The target is 50S ribosomal protein L29 from Candidatus Woykebacteria: MQLPDSLDETKRLIKANREEFRIIEAKLISGKIHPRSPKWRRLEQRKAKLFDHLQGLATHEMELVRLKRIPFSPLDPRQVQVPIAR

The starting binder is an antibody Fv: VH: EVQLVESGGGVVQPGRSLRLSCAASGFRIIYEVSHWVRQAPGKGPEWVAVISGSDDETHSADSVKGRFTISRDNSFNTLYLQMNSLGPEDTAVYYCARGRLGVFDDLFDSPLEFWGQGTLVTVSS VL: QSVLTQPPSVSGAPGQRVTISCTGSSSYLGEENDVHWYQQLPGRAPKLLIFDDEFRLSGVPDRFSGSKSGTSASLAITGLQTEDEAYYYCQSDSGRLYQTVFGGGTKVTVL

This is the structural model for those sequences.
């Protein structure tokens, strides 16, 4: 999975993937889809893929938050900085 | 705010080619399933083509297969439709559209949540 | 003719209920297909209202509802309002991978 450079895009993807996960769960509970039908299997596979993506995005979000919290310069009397990785 | 802006429409003669562009903002198209949909005057929408969010898998409608190609440039966040061998039946407003967010390489999500305002293509002799 | 069939028009007075049908063969409107509904105002792009048969998109009033049974889907508008006057389209996946089809549309007229 290709991960975004920005925290805002990462948060957007997390929110959207969580919403899709909840929608799939609602469909699977509804009783309207026959268990082990092709549609049921596709929804189960999609749910599992969304779970894996959400774990990767959550880890990535935490990493982006950590990088933004690092101060810019130790020479600024109001801040402590470290070099920003590119 | 999600925006999609189509361009490149116009009046062309039968047999000619045209390339449409769709500039996306507010999201990265590499993470979304993207579509072209057209609507002839007085008719319902007709799906034209789709490109996946991650592996650039493409599919197109039988009516345009072999003539139209969907593609994108992720660095410019722009979707394209190359239209060759145009005929009068291709006259329509062309929309780019984004499906709902899902898994990146999944094309199950056909509901189109976001649409551009469209660009008119007229094929006239 | 569209593979999804909608009535050309329906009408109702303000406050009434109208329904719009969408029918097709089982390869377009069967158990394996999801149906979506769009509103299109004059001169505007279509706007998604209902996806996956019955799920309302955020911001869509709850007077809009969708359902599917057999090879038929339906959009219902209760408490009809003048701004509901528009064209409405159903959409379904074809029986083919990654392909989708739209109905020919229904004009809703508010009397």
């Amino acid at each position: 999975m290709q991960l975004p450079d920005s925290l805002d895009e990462t948060k957007r993807l997390i929110k959207a993937n969580r919403e899709e996960f909840r929608i799939i769960e609602a469909k699977l509970i509804s009783g309207k889809i026959h268990p082990r039908s092709p549609k049921w299997r596709r929804l189960e596979q999609r749910k599992a893929k969304l779970f894996d993506h959400l774990q990767g995005l959550a880890t990535h979000e935490m990493e982006l938050v950590r990088l933004k919290r690092i101060p810019f310069s130790p020479l600024d009397p109001r801040q402590v900085q470290v070099p920003i990785a590119r | 705010e999600v925006q999609l802006v189509e361009s490149g429409g116009g009046v062309v003669q039968p047999g000619r080619s045209l390339r449409l562009s769709c500039a996306a903002s507010g999201f990265r198209i590499i993470y979304e399933v993207s579509h072209w949909v057209r609507q002839a005057p007085g008719k319902g929408p007709e799906w034209v083509a789709v490109i996946s969010g991650s592996d650039d898998e493409t599919h197109s409608a039988d009516s345009v297969k072999g003539r139209f190609t969907i593609s994108r440039d992720n660095s410019f966040n722009t979707l394209y439709l190359q239209m060759n061998s145009l005929g009068p039946e291709d006259t329509a407003v062309y929309y780019c559209a984004r499906g709902r967010l899902g898994v990146f390489d999944d094309l199950f999500d056909s509901p189109l949540e976001f649409w551009g305002q469209g660009t008119l293509v007229t094929v006239s002799s | 003719q569209s593979v999804l069939t909608q009535p050309p028009s329906v009408s109702g007075a303000p406050g009434q209920r109208v329904t719009i049908s969408c029918t097709g063969s089982s390869s377009y409107l069967g158990e394996e297909n999801d149906v979506h509904w769009y509103q299109q105002l004059p001169g505007r792009a279509p706007k998604l209202l209902i996806f996956d048969d019955e799920f309302r998109l955020s911001g869509v009033p709850d007077r809009f509802s969708g359902s599917k049974s057999g090879t038929s889907a339906s959009l219902a508008i209760t408490g009809l309002q003048t701004e509901d006057e528009a064209y409405y389209y159903c959409q379904s996946d074809s029986g083919r991978l990654y392909q989708t089809v739209f109905g020919g549309g229904t004009k809703v007229t508010v009397l």

The site is largely helical. It presents the basic side chains of target Arg12, Lys27, Lys32, Lys39, Arg42, Arg46 and Lys49, the acids Glu9 and Glu20, and nonpolar surfaces at Pro4, Leu13, Ala16, Ile23 and Leu50. Binder residues are marked heavy-chain or light-chain, and numbering runs sequentially along each chain. All structures and effects on binding are computed, reflecting a prediction model's assessment of the interface and no measurement.

The first variant combines heavy-chain F27L, L101M and F104H, and the model finds it about as likely to bind as the starting design. Heavy-chain Leu27 settles against target Glu9 and Leu13, and the methionine reaches target Arg12 as well as Ala16. However, the histidine lacks the old phenylalanine's contact with target Leu13, and heavy-chain Glu32 loses its salt bridge to target Arg12. Gains and losses may cancel, and the mutations are not kept.

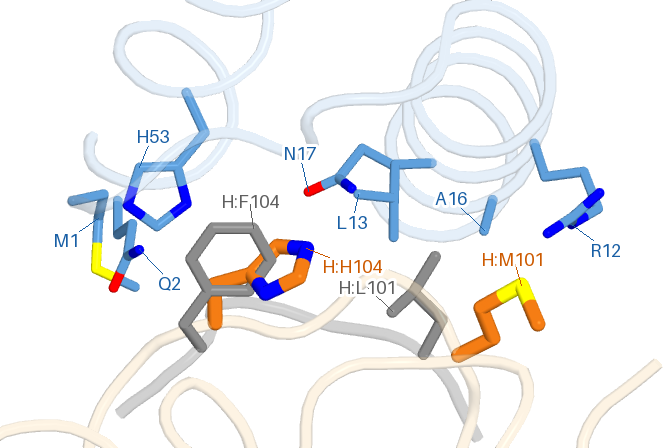
Heavy-chain F104H and L101M are shown near target Met1, Arg12, Leu13 and Ala16, with old side chains gray, new ones orange and target residues blue. In every panel, a dashed line is a polar contact in that particular model; only those that persist from model to model count as bonds in the text.

Light-chain F55Y leaves the predicted chance of binding about the same. The phenylalanine lies against target Ile23 and Lys27, whereas the tyrosine keeps only the lysine contact. The added hydroxyl brings no evident benefit, and the starting design stands.

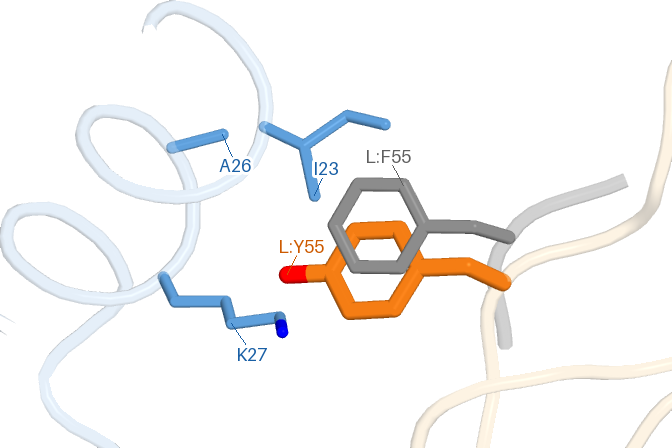
Light-chain F55Y is shown with target Ile23, Ala26 and Lys27.

With light-chain D34L, the design is far less likely to bind, by the model. The aspartate forms a salt bridge with target Lys39, which a leucine cannot do despite its similar size. The variant cannot be placed reliably on the target, so the lost charge pair is an inferred cause. The aspartate stays.

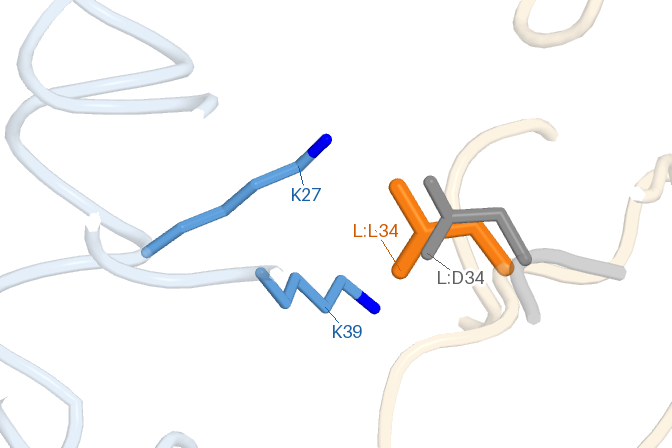
Light-chain D34L is overlaid on the earlier pose beside target Lys27 and Lys39.

Light-chain G95R makes binding more likely in the model, and this variant becomes the best design so far. The glycine has no consistent contact, while the arginine rests against target Arg42, close to the like charges of both Arg42 and Arg46. Heavy-chain Asp109 gains a salt bridge to target Arg46 and heavy-chain Tyr31 a hydrogen bond to the backbone of target Gln2. Arginines can stack when nearby acids offset their charge, which may be why this pairing is tolerated.

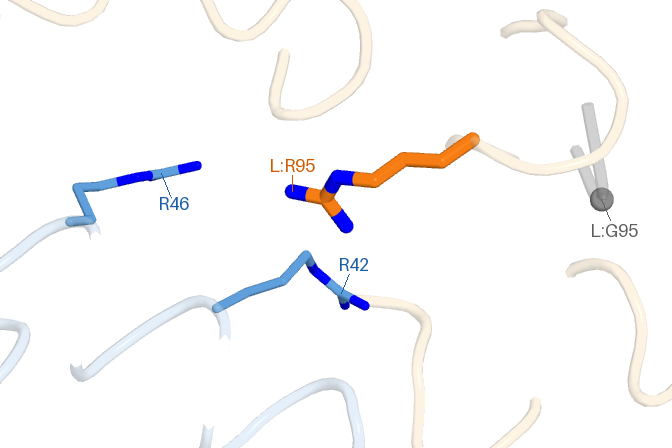
Light-chain G95R is shown with target Arg42 and Arg46, the earlier binder overlaid on the variant's pose.

Heavy-chain F27V with light-chain D52V is predicted less likely to bind than the best design so far, and both are dropped. Heavy-chain position 27 only grazes the target with either residue. Light-chain Val52 touches target Ile23 and Lys27 but gives up the aspartate's salt bridge to that lysine. Neighboring light-chain Asp53 takes over the bridge, apparently without making up the difference.

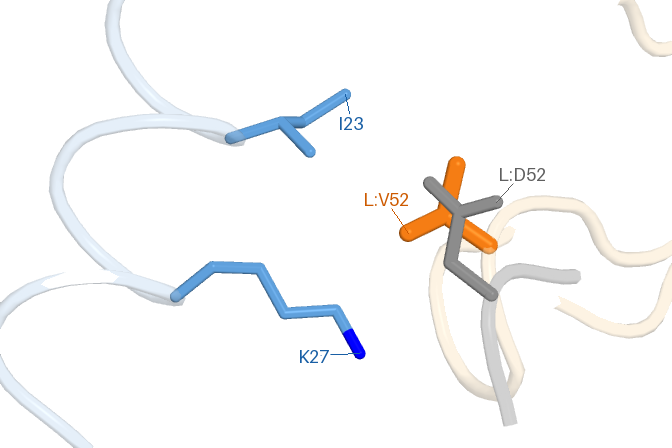
Light-chain D52V is shown with target Ile23 and Lys27.

Combining heavy-chain F104L with light-chain E32D and F55L makes little difference to the modelled likelihood of binding, and the set is not retained. Heavy-chain Leu104 meets target Lys49 and Leu50 in place of His53, and light-chain Leu55 keeps only target Ile23. Light-chain Asp32 loses the glutamate's hydrogen bonds but preserves the salt bridge to target Arg42, suggesting that charge matters more here than length.

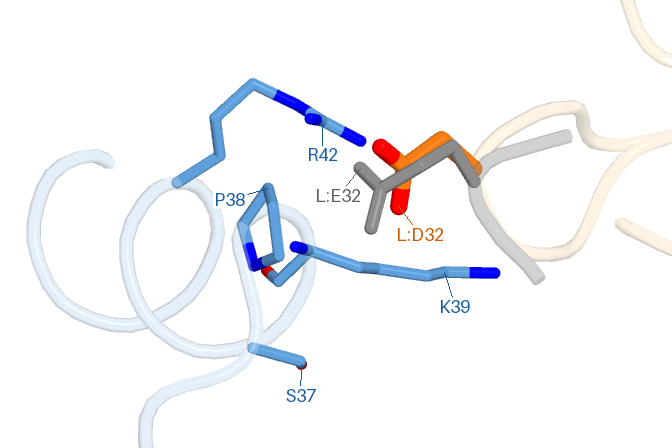
Light-chain E32D is shown with target Pro38, Lys39 and Arg42.

Light-chain E32W lowers the predicted likelihood of binding. The glutamate hydrogen-bonds to the backbone of target Lys39 and pairs with Arg42, while the tryptophan merely leans on target Pro38. The bridge from heavy-chain Asp109 to target Arg46 also disappears. A large ring seems a poor substitute for these polar interactions, and the glutamate remains.

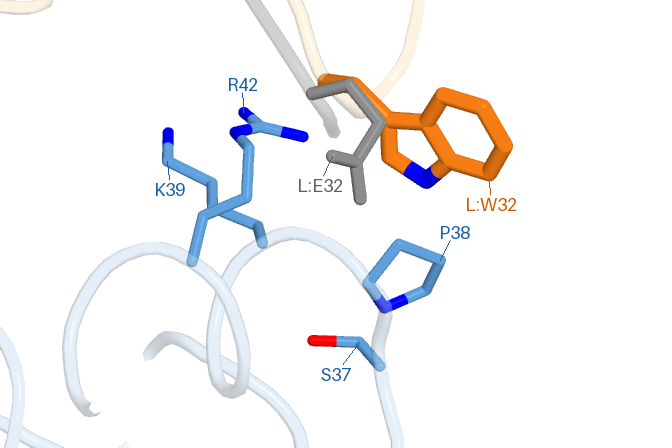
Light-chain E32W is shown with target Ser37, Pro38, Lys39 and Arg42.

A variant carrying light-chain E31N and F51L is about as likely to bind as the best design so far, by the model, and is set aside. Glutamate and asparagine alike only brush target Lys39. The leucine retains little of the phenylalanine's packing against target Ile23, a loss the interface appears to tolerate.

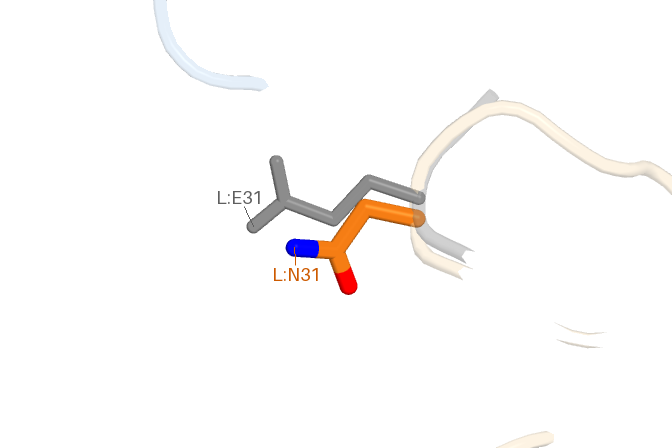
Light-chain E31N is shown with no target residue near enough to draw.

Heavy-chain Y31Q and D106L together with light-chain E32K make binding far less likely in the model and are discarded. They remove a tyrosine that covers target Gln2, Pro4, Glu9 and Leu13, and two acids that pair with target Arg46 and Arg42. The lysine may also repel target Arg42. No dependable pose emerges, and the damage cannot be divided among the three.

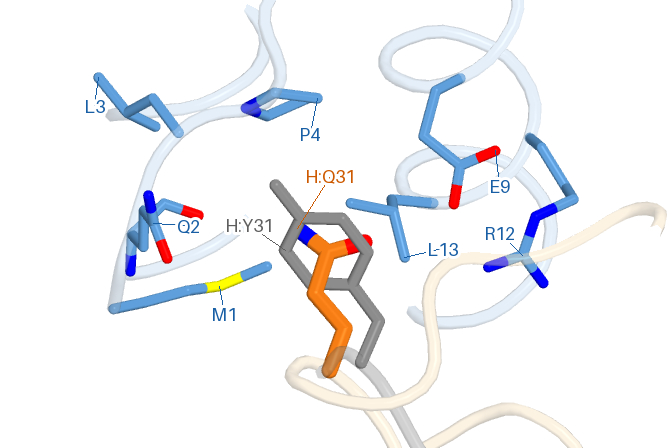
Heavy-chain Y31Q is overlaid on the earlier pose near target Gln2, Pro4, Glu9 and Leu13.

For light-chain D34Q, the model finds binding less likely, so the aspartate is again kept. The salt bridge to target Lys39 dwindles to a glancing contact, and two heavy-chain contacts with target Arg46 are lost. The penalty is smaller than with leucine, which suggests that a polar amide partly suits this position but cannot replace the charge.

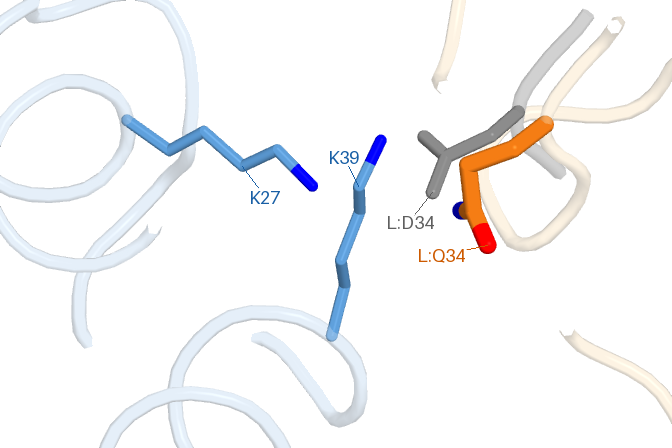
Light-chain D34Q is shown with target Lys27 and Lys39.

Pairing heavy-chain R98Y with light-chain D34A sharply reduces the predicted chance of binding, and neither is adopted. The variant has no reliable pose. Heavy-chain Arg98 makes no consistent target contact in the best design so far, so the missing bridge to target Lys39 is the likelier cause, although the tyrosine could also disturb its own loop.

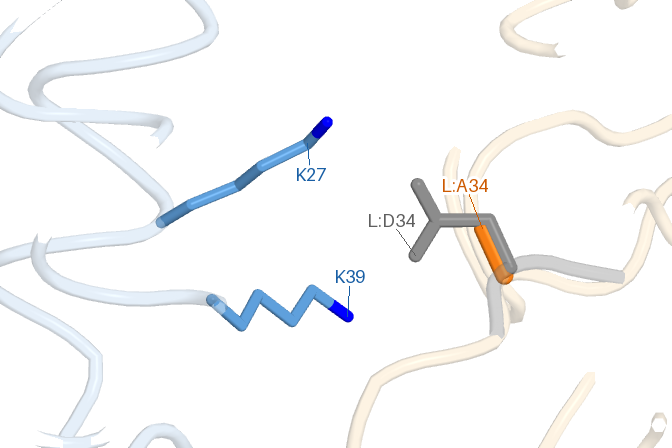
Light-chain D34A is overlaid on the earlier pose beside target Lys27 and Lys39.

Heavy-chain G102V with light-chain F55L is more likely to bind, by the model, and becomes the best design so far. The local contacts do not explain this: the valine has no steady partner, and the leucine only skims target Ile23 and Lys27, where the phenylalanine packs. Elsewhere, heavy-chain Phe27 meets target Arg12 and heavy-chain Tyr31 bonds to the backbone of target Leu3, while heavy-chain Asp105 loses its bridge to target Lys49. Replacing glycine may stiffen the loop, but the valine is not tested alone.

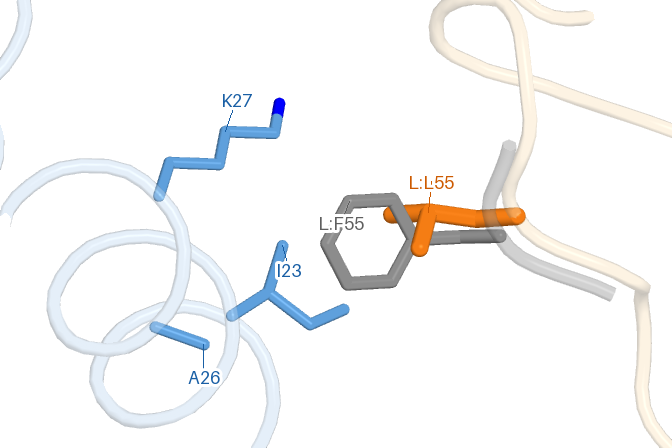
Light-chain F55L is shown with target Ile23, Ala26 and Lys27.

After heavy-chain L101E, the design is predicted less likely to bind, and the leucine stays. The glutamate trades packing against target Ala16 for a salt bridge to target Arg12. Although contacts form at target Glu20, heavy-chain Phe27 and Arg28 lose their hold on target Arg12 and Glu9. A new charge pair apparently does not repay the contacts it displaces.

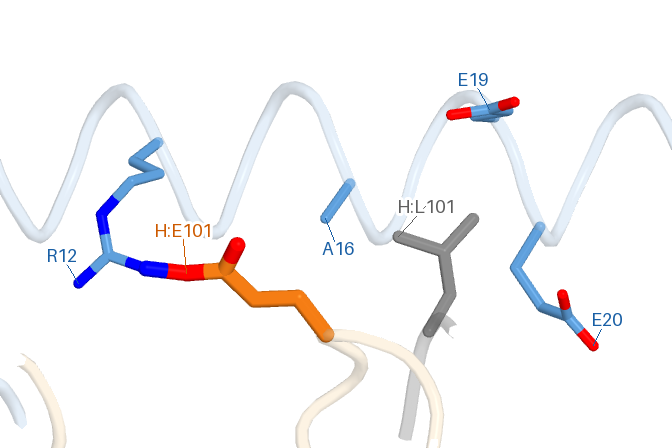
Heavy-chain L101E is shown with target Arg12, Ala16, Glu19 and Glu20.

Heavy-chain R28T and V103F with light-chain L29M leave the modelled chance of binding essentially unchanged and are not carried forward. The threonine keeps a backbone hydrogen bond to target Glu9 and adds another bond to it. The phenylalanine exchanges the valine's partners, target Glu20, Arg46 and Leu50, for Met1, Leu13, His53 and Leu57, so the extra bulk seems mainly to relocate packing. Light-chain position 29 stays out of steady contact.

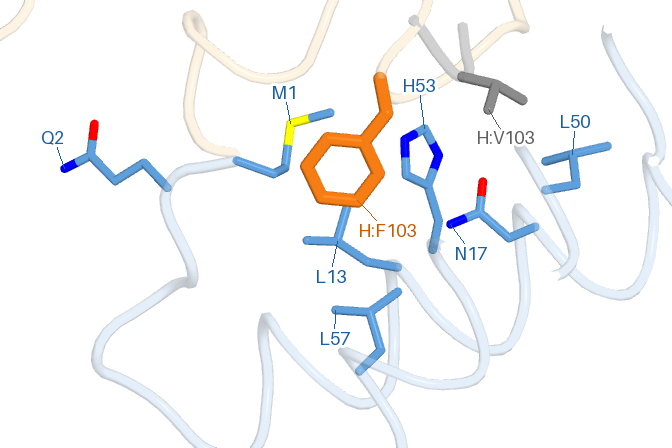
Heavy-chain V103F is shown with target Met1, Leu13, Leu50, His53 and Leu57.

The model rates heavy-chain Y31E and L101Y with light-chain D34Q far less likely to bind, and the variant is dropped. Its placement is too uncertain to read new contacts. The glutamine is already unfavorable alone in an earlier design. Losing the ring over target Pro4 and Leu13, or crowding target Ala16 with a new one, may add to the cost.

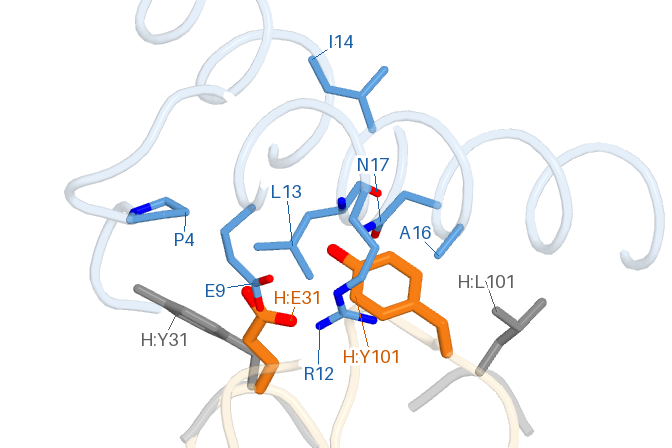
Heavy-chain Y31E and L101Y are overlaid on the earlier pose near target Pro4, Glu9, Leu13 and Ala16.

With heavy-chain R28H and Y31L plus light-chain E32Y, predicted binding becomes much less likely, and none is kept. The histidine touches target Pro4 instead of bonding to Glu9, and the leucine reduces the broad footprint of heavy-chain Tyr31 to target Gln2 alone. Light-chain Tyr32 lies along target Ser37, Pro38 and Lys39 without the glutamate's hydrogen bond or salt bridge. Each mutation sacrifices a polar interaction, so all may contribute.

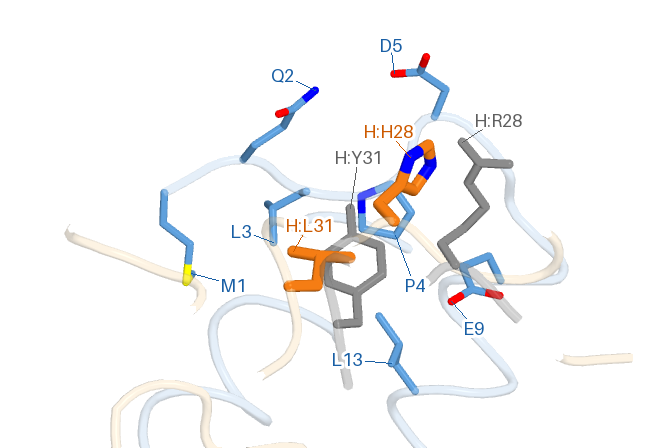
Heavy-chain Y31L and R28H are shown with target Gln2, Pro4, Glu9 and Leu13.

Heavy-chain R28T, E32Y and G99A together make binding more likely by the model, and all are kept. The threonine hydrogen-bonds to target Glu9, the tyrosine trades a salt bridge with target Arg12 for faint contact with Leu13 and Ala16, and the alanine, like the glycine, has no steady partner. Nearby, heavy-chain Ile30 gains contact with target Gln2, heavy-chain Arg100 pairs with target Glu20, and heavy-chain Leu101 reaches target Arg46. The benefit may come from resettled loops, though no single mutation can be credited.

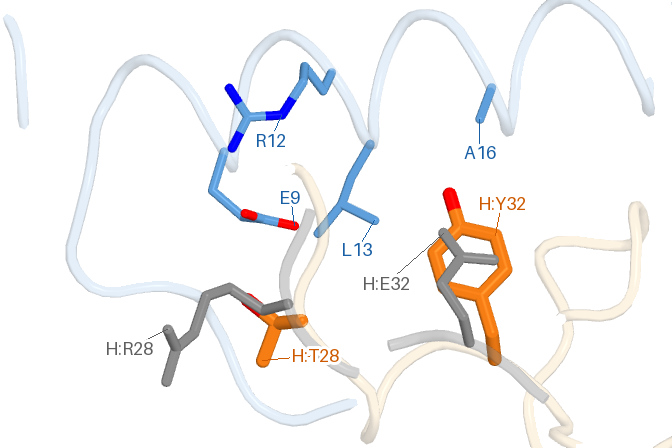
Heavy-chain R28T and E32Y are shown with target Glu9, Arg12, Leu13 and Ala16.

This variant is the best overall and is predicted far more likely to bind than the starting design. It carries heavy-chain R28T, E32Y, G99A and G102V and light-chain F55L and G95R.

Its sequence is: VH: EVQLVESGGGVVQPGRSLRLSCAASGFTIIYYVSHWVRQAPGKGPEWVAVISGSDDETHSADSVKGRFTISRDNSFNTLYLQMNSLGPEDTAVYYCARARLVVFDDLFDSPLEFWGQGTLVTVSS VL: QSVLTQPPSVSGAPGQRVTISCTGSSSYLGEENDVHWYQQLPGRAPKLLIFDDELRLSGVPDRFSGSKSGTSASLAITGLQTEDEAYYYCQSDSRRLYQTVFGGGTKVTVL

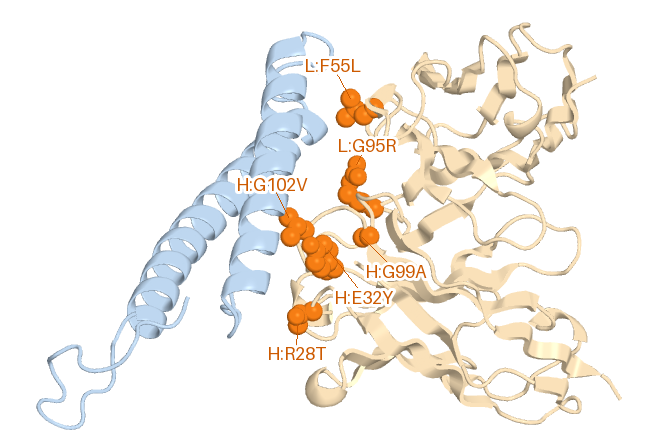
The final complex is shown with the target pale blue, the binder pale orange and side chains that differ from the start as orange spheres.

Against this target, the predictions favor a binder that meets the basic surface with acids. The clearest cases are light-chain Asp34 opposite target Lys39 and light-chain Glu32 opposite target Arg42, where aspartate also appears acceptable. In the final model, light-chain Asp52 and Glu54 extend the pattern to target Lys27 and Lys32, and heavy-chain Asp105, Asp106 and Asp109 engage the cluster of target Arg42, Arg46 and Lys49. Light-chain Arg95 is a favored exception, lying against target Arg42 despite their shared charge.

Around these charges, the favored design spreads heavy-chain Tyr31 over the target's N-terminal residues and Leu13, although that ring is never changed alone. It sets nonpolar side chains at heavy-chain positions 101 to 103 against the helices, and serves target Glu9 and Glu20 with heavy-chain Thr28 and Arg100. Light-chain positions 51 and 55 appear not to need aromatic rings. The predictions argue against an acid at heavy-chain position 101 and, most consistently, against removing the negative charge at light-chain position 32 or 34.